Antibody Fv design against a putative adenylate kinase

The target is a putative adenylate kinase from Methanosarcina mazei. Its site is a mostly helical surface, bordered by loops and strands, where acidic side chains sit among aromatic and aliphatic ones.

Target sequence: MLIGLTGTPGTGKTSVSKLLEKRRGWKVVYLNDLIKEEHLYSEVDEERDSVIADMELIRERLSGILEEEKGQHAEKAKVNGEEKENITIIESHLAHYITDIVIVLRAYPPELKKRLEKRGYSEEKINENAEAESIDLILAEAFEWCKKVFEVNTTGRTAEETLGDVEKIIDYILAGKENELQEYIPGSLDWIDSVP

Starting Fv: VH: EVQLVQSGAEVKKPGASVKVSCKASGYTFTSYSIHWVRQAPGQGLEWIGWINAGNGNTKYSQKFKGRATLTADTSTSTAYLELSSLRSEDTAVYYCARGTYYKPFDYWGQGTLVTVSS VL: DIVMTQSPDSLAVSLGERATINCKSSQSVLYSSHNKNYLAWYQQKPGQPPKLLIYWASTRESGVPDRFSGSGSGTDFTLTISSLQAEDVAVYYCQQYYSTPTFGQGTKVEIK

Predicted starting complex, target first:
């Protein structure tokens, strides 16, 4: 089962994904790192010091990773006598382009700005990401194209608290109870009071 | 081959409703969105809304919210636009177009002329 | 809503010459974290639906001739037809999809 963990940079995707790996032992693919390390891009944007991802190369590479994981999962299940769903998490602000099930992390734009400042982003990139978050850019994309979308507000919360929400969502999906996840239905956040 | 085939031209009086169909073929209908765009005579293109054919989620332009209703029937691979409380300024060609996560509007229906006149 | 303004409204170009159409958005449509300008170009011939030419500002749609190219970033974009052919007579629209989709008013291209 492939699940995307997406959101605007600074919403805590990486922190939560590392905690998921540690606590649950699920495979996490850090897609942005994979794209750069394995040259899964068609162009280099010299002006922006970035790359243009190649979705066909990415899908092909992920297919290979999932096949490898399936083999390792089968060996582990045989040794331990376990019967468990094989979970792979795709961590990226691009994850909703390649997964049918996605969890979208959200953050109050002023708080997002503070988080990005601590990470050393330029003023231009900080403002751009805060604007993207305020217009629901990633959520709207996921809502249009993904089959199952869940929304988690990370504002004023620790990575551990956010982890709890993400784990609950995944556990409910595995149990076939995702219809009971009313608190994670997209569109419940209202940013109208986001300006002090 | 991807095709979007729309229903025929309609003539309506002010205050009436119209329902335009868009039948998709040549691809997995439930894996794409369907957008609706109109073009008044001699004018440009105006976006109305989209429907996610896989789950029924919709989004509407603020201008059309409350008057436009988008639906999809997965058993027939057909999307529908219903526009109510018609006015003369609603006279336009109405297009359906396919949307995908990496590019906008790659395939369009042939258009449906809706004429609103008293 | 993001307002898209094209220039010129109409353009007459000799066969084989370059045609240049400008499109300006009222705000930036660049999201550099996706490395994307959310801008598309369409060609519309009389009695036909629009046809996608360019998306992501500069990516040519499959089957579109090499003479069509898109450039620009942020708020200022250009469609270039490097060598105008008779079949290129049409109205051309830019469109942003960064937010609620909006289109430019169109540019009519004719043979001089």
């Amino acid at each position: 089962m492939l699940i995307g963990l997406t959101g605007t940079p600074g919403t805590g995707k990486t922190s939560v994904s590392k905690l998921l790996e540690k606590r649950r032992g699920w495979k996490v693919v850090y897609l942005n790192d994979l794209i750069k390390e394995e040259h899964l891009y068609s162009e280099v944007d010299e002006e922006r010091d970035s790359v243009i991802a190649d979705m066909e190369l990415i899908r092909e590479r992920l297919s290979g990773i999932l096949e490898e994981e399936k083999g390792q999962h089968a060996e582990k299940a045989k040794v331990n006598g376990e019967e468990k769903e094989n979970i792979t998490i795709i961590e990226s602000h691009l994850a909703h382009y390649i997964t049918d099930i996605v969890i979208v992390l959200r953050a109050y734009p002023p708080e997002l700005k503070k988080r990005l400042e601590k990470r050393g982003y330029s003023e231009e990139k900080i403002n751009e990401n805060a604007e993207a978050e305020s217009i629901d850019l990633i959520l709207a994309e996921a809502f249009e194209w993904c089959k199952k979308v869940f929304e988690v507000n990370t504002t004023g919360r620790t990575a551990e608290e956010t982890l709890g929400d993400v784990e609950k969502i995944i556990d409910y999906i595995l149990a076939g109870k995702e219809n009971e996840l009313q608190e994670y239905i997209p569109g419940s956040l209202d940013w109208i009071d986001s300006v002090p | 081959e991807v095709q979007l085939v729309q229903s025929g031209a309609e003539v309506k009086k002010p205050g009436a409703s119209v329902k335009v169909s868009c039948k998709a073929s040549g691809y997995t209908f439930t894996s794409y969105s369907i957008h609706w765009v109109r073009q008044a005579p001699g004018q440009g293109l105006e976006w109305i809304g989209w429907i996610n054919a896989g789950n029924g989620n919709t989004k509407y332009s603020q201008k059309f919210k409350g008057r436009a209703t988008l639906t999809a029937d997965t058993s027939t691979s057909t999307a529908y636009l219903e526009l109510s409380s018609l006015r003369s300024e609603d006279t336009a060609v109405y297009y359906c177009a396919r949307g995908t996560y990496y590019k906008p509007f790659d395939y369009w229906g042939q258009g449906t002329l809706v004429t609103v006149s008293s | 809503d993001i307002v898209m303004t094209q220039s010129p409204d109409s353009l007459a170009v000799s066969l084989g010459e370059r045609a240049t159409i400008n499109c300006k958005s009222s705000q930036s449509v660049l999201y550099s974290s996706h490395n994307k300008n959310y801008l598309a170009w369409y060609q519309q011939k009389p009695g036909q639906p629009p046809k996608l030419l360019i998306y992501w500002a500069s990516t040519r749609e499959s089957g579109v001739p090499d003479r069509f190219s898109g450039s620009g970033s942020g708020t200022d974009f250009t469609l270039t037809i490097s060598s105008l052919q008779a079949e290129d007579v049409a109205v051309y629209y830019c469109q942003q999809y960064y937010s609620t989709p909006t289109f430019g008013q169109g540019t009519k291209v004719e043979i001089k």

All structures and outcomes here are computed predictions, with no binding measurements behind them. Binder residues carry H: for the heavy chain or L: for the light chain, and target residues have no prefix. Numbering is sequential along each chain, not by an antibody scheme. Each design is built on the template, meaning the best design so far, which at first is the starting Fv.

1. H:Y101L, in CDR-H3, sends predicted binding sharply downward. The tyrosine lies against R59, Y97 and W145 and hydrogen-bonds to R59. With leucine, the model cannot place the Fv reliably. Leucine is shorter and has no polar tip, so the position may need both reach and hydrogen bonding. The template stays.

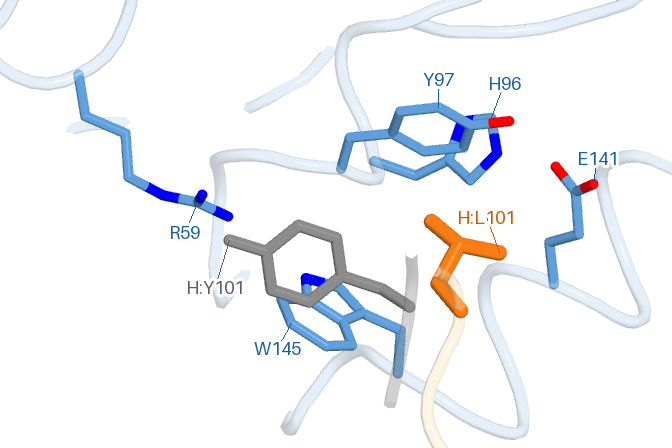
H:Y101L beside R59, Y97 and W145, with the old side chain gray, the new one orange and target residues blue. Throughout, dashed lines are the polar contacts of just the one model drawn; the text counts only contacts that most of the models share.

2. H:S33A in CDR-H1, with L:H34R and L:K36S in CDR-L1, is predicted to bind worse than the template. Alanine still touches E144 but lacks the serine's hydrogen bond to it. L:R34 keeps the histidine's contacts with H93, L94 and Y97 and adds a salt bridge to E141, while L:S36 gives up a glancing contact with I52. The lost bond to E144 is a plausible cost, though no change is isolated. None is kept.

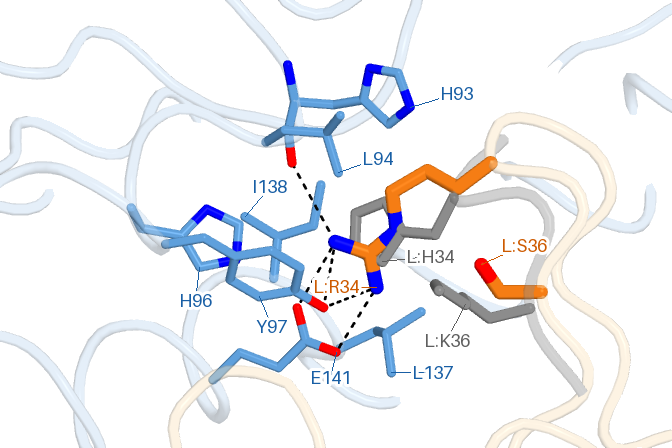
L:H34R and L:K36S, with H93, L94, Y97 and E141.

3. Our model suggests that H:S33A with L:H34Y and L:N35D greatly hinders recognition of the target. In the template, H:S33 hydrogen-bonds to E144, L:H34 to Y97 and the H93 backbone, and L:N35 to S50 and the V51 backbone. The new design has no dependable placement, so its contacts cannot be read. Disturbing these polar contacts together may be too much, and the changes are dropped.

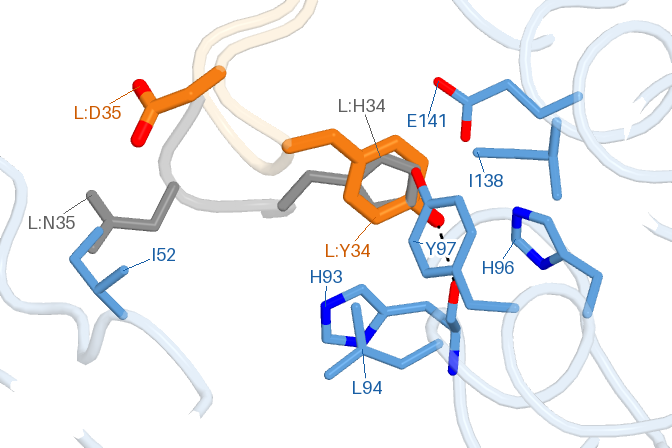
L:H34Y and L:N35D, with I52, H93, Y97 and E141.

4. H:K59W, in CDR-H2, moves predicted binding in no clear direction. The lysine has no lasting contact, whereas tryptophan rests against D136, A140 and F143. The added packing brings no evident gain, which the contacts do not explain. The template keeps its lysine.

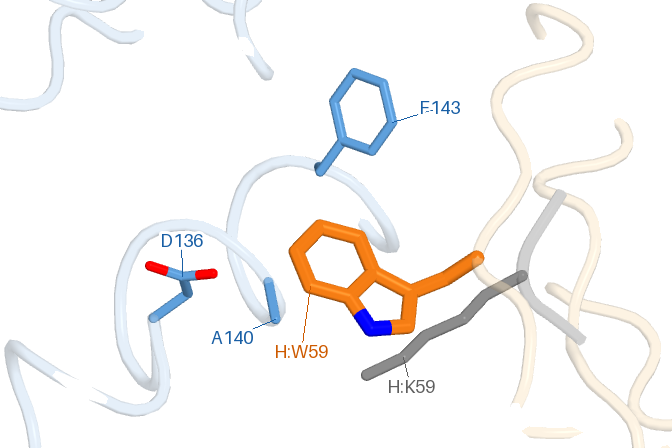
H:K59W beside D136, A140 and F143.

5. Versus the template, H:G99R in CDR-H3 is expected to bind about equally well. Where glycine makes no regular contact, arginine forms a salt bridge with E144 and leans on W145. Elsewhere, CDR-H2 rearranges its bonds to the target backbone, and CDR-L1 loses contacts with E128 and N129. Gains and losses may cancel. The change is not kept.

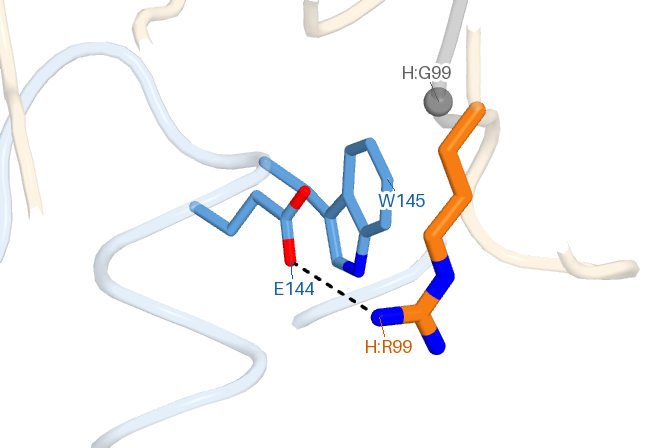
H:G99R beside E144 and W145.

6. Our model suggests that H:N57Y in CDR-H2, with L:P101R in CDR-L3, enhances recognition. The tyrosine lies on F143, as the asparagine does. The arginine replaces a proline that has no stable contact, and it forms a salt bridge with E144, already a partner of H:S33 and H:H35. Pairing that charge is a likely benefit, but the changes are not tested apart. This design becomes the template.

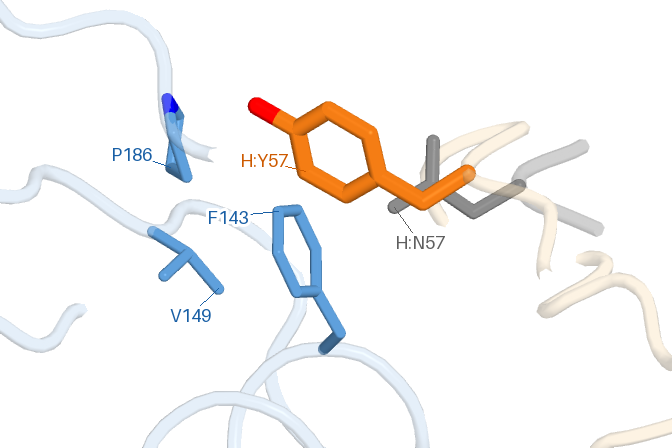
H:N57Y with F143, V149 and P186.

7. H:H35K, H:Y101V, L:L30A, L:Y31G and L:N35W together send predicted binding downward. The Fv sits differently on the target. H:K35 makes a salt bridge to E144 in place of a hydrogen bond, H:V101 meets A140 and E141 instead of Y97 and W145, and L:W35 lies on E131, I135, V195 and P196 rather than D45 and I52. L:A30 loses only faint contacts, but L:G31 gives up the tyrosine's seat on E128, N129, A132 and L137. Removing the tyrosines may be what lets the Fv shift. The template stays.

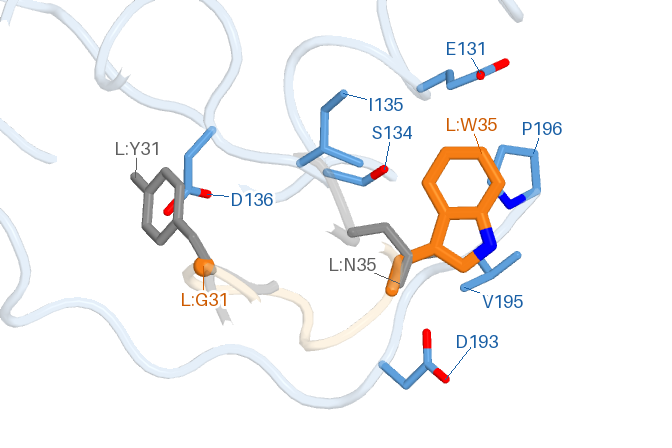
L:N35W and L:Y31G with E131, I135, D136, V195 and P196, the old binder overlaid on the new pose.

8. The combination of H:S31D, H:Y57N, H:T100S, H:K103R and H:F105L is predicted to bind better than the template. In CDR-H1, a serine that only grazes W145 becomes an aspartate paired with K147. The restored H:N57 touches F143 and hydrogen-bonds to its backbone. In CDR-H3, H:S100 just brushes W145, while H:103 and H:105 make no consistent contact before or after. The new salt bridge is the most visible explanation, though its share is unknown. All five changes carry forward.

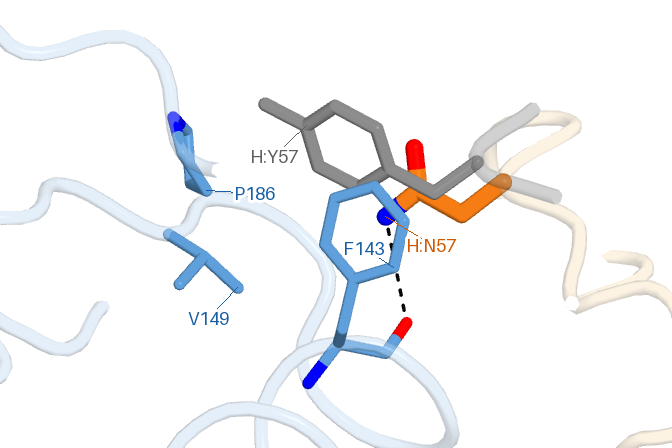
H:Y57N with F143, V149 and P186.

9. Our model suggests that H:W50K, in CDR-H2, severely hinders recognition. Tryptophan covers F143 and E144, and with lysine no trustworthy complex emerges. A positive charge might seem to suit E144, but a thin, flexible side chain probably cannot replace the broad ring. The tryptophan stays.

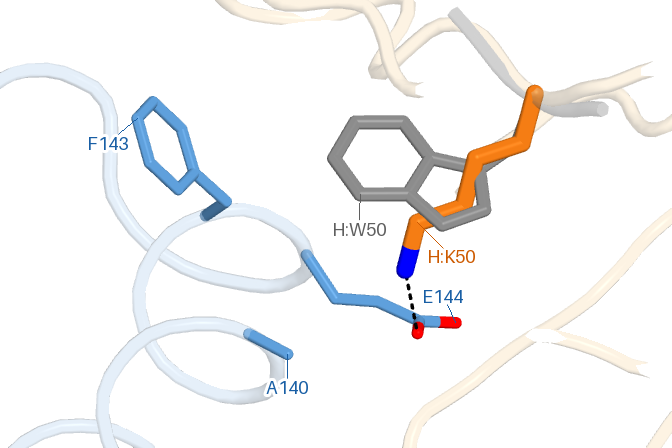
H:W50K with A140, F143 and E144.

10. For H:S100G, in CDR-H3, the predicted direction of binding is steeply downward. The serine has only a marginal contact with W145, yet with glycine the model settles on no clear binding position. The contacts do not explain so large a loss. One possibility is that glycine loosens the loop that presents H:Y101. The serine stays.

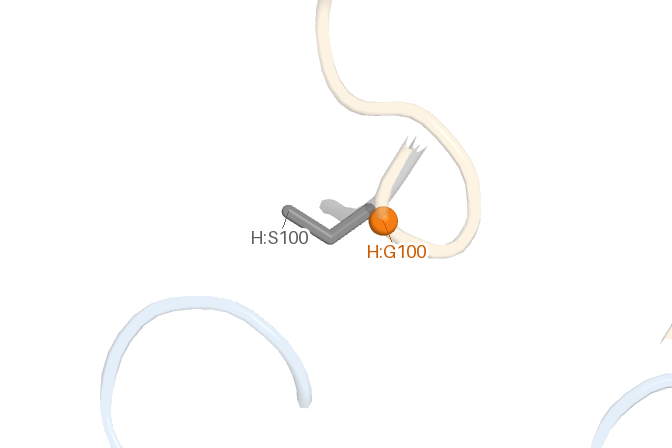
H:S100G, with the old binder overlaid on the new pose and no target residue near enough to draw.

11. Versus the template, H:K59Y is expected to bind about as well. Neither side chain holds a contact with the target. Elsewhere, H:Y101 trades packing on W145 for hydrogen bonds to the backbone of Y97 and I98, H:Y102 meets V51, and L:H34 loses H93. These shifts may offset one another, and the template is unchanged.

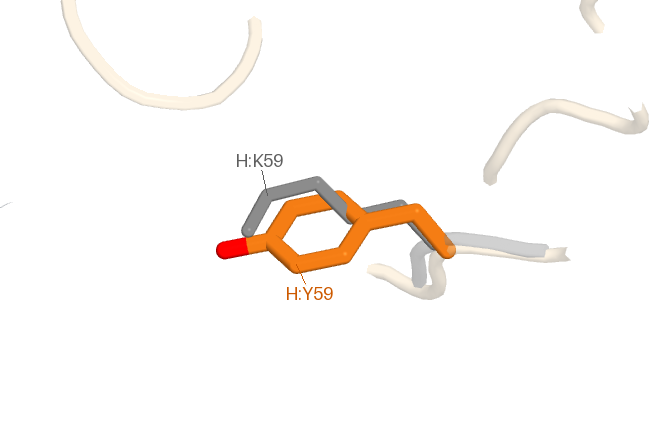
H:K59Y, with no target residue near enough to draw.

12. Our model suggests that H:N57Y, H:K59Y and H:Y101R together enhance recognition. H:Y57 gives up a bond to the F143 backbone but spans F143 and V149, and H:Y59 now reaches I192. H:R101 keeps the tyrosine's packing on Y97 and W145, though not on M55. It also hydrogen-bonds to the backbone of H96, Y97, T99 and W145 and forms a salt bridge with D100. Arginine offers the reach and polar tip that leucine and valine lack, which may explain the gain, although the new tyrosines could contribute. This design becomes the template.

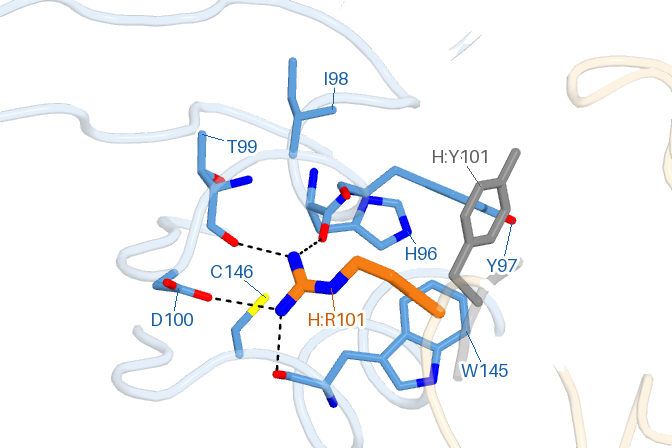
H:Y101R with H96, Y97, T99, D100 and W145.

13. L:Y98I, in CDR-L3, leaves predicted binding roughly level. Isoleucine keeps the contact with L137 but loses I135 and the hydrogen bond to E131, and L:Q27 also lets go of E131. Meanwhile H:Y59 gains packing on W191, D193 and S194, which may compensate. The template keeps its tyrosine.

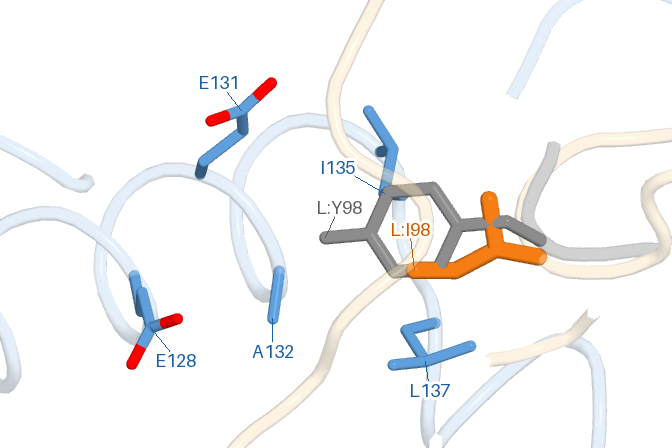
L:Y98I with E131, I135 and L137.

14. Versus the template, H:G99K probably binds worse in the model. Glycine scarcely reaches E144, and lysine lies against it without forming a salt bridge. H:R101 loses its bonds to the backbone of Y97 and W145 and comes close to the like-charged R59. The lysine may therefore unsettle its neighbor in the loop for little return. The change is dropped.

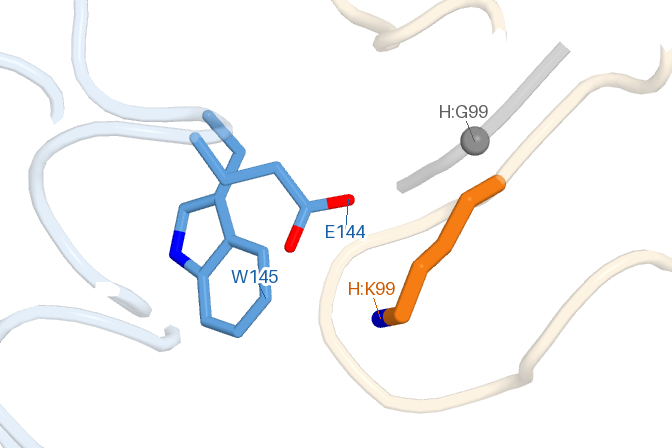
H:G99K beside E144 and W145.

The best overall is design 12, predicted to bind far better than the starting Fv and modelled with a confident interface. It differs from the start by H:S31D, H:N57Y, H:K59Y, H:T100S, H:Y101R, H:K103R, H:F105L and L:P101R.

Final Fv: VH: EVQLVQSGAEVKKPGASVKVSCKASGYTFTDYSIHWVRQAPGQGLEWIGWINAGNGYTYYSQKFKGRATLTADTSTSTAYLELSSLRSEDTAVYYCARGSRYRPLDYWGQGTLVTVSS VL: DIVMTQSPDSLAVSLGERATINCKSSQSVLYSSHNKNYLAWYQQKPGQPPKLLIYWASTRESGVPDRFSGSGSGTDFTLTISSLQAEDVAVYYCQQYYSTRTFGQGTKVEIK

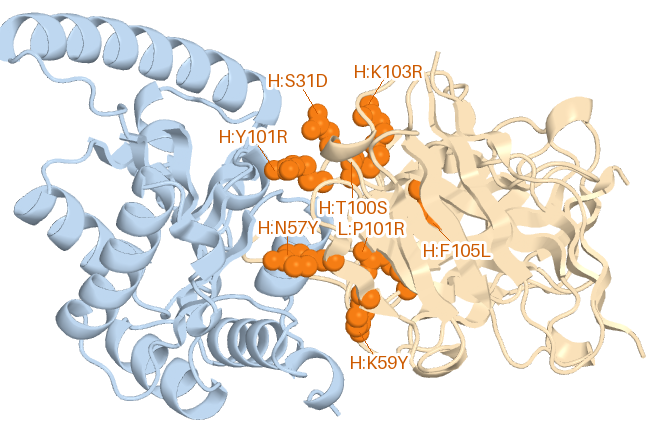
The whole final complex, with the target pale blue, the binder pale orange and side chains that differ from the start as orange spheres.

The predictions favor a binder centered on F143, E144 and W145. E144 takes hydrogen bonds from H:S33 and H:H35, a positive partner in L:R101 and a broad aromatic face from H:W50, while H:N52 and H:N55 bond to the nearby backbone. H:101 appears to need a long side chain with a polar tip, and arginine there both packs on Y97 and W145 and pairs with D100. The favored combinations also put an acid at H:31 opposite K147 and tyrosines at H:57 and H:59. On the light chain, they retain the rings of L:Y31, L:H34 and L:Y38, which combine packing with hydrogen bonds around N129, H93 and E141 respectively.

The predictions argue against a short aliphatic residue at H:101, lysine at H:50, glycine at H:100 and probably lysine at H:99. Removing the H:S33 hydroxyl and reworking CDR-L1 also fare poorly, though these are seen only in combinations. An extra contact is not enough in itself, since tryptophan at H:59 and arginine at H:99 each reach the target without improving predicted binding.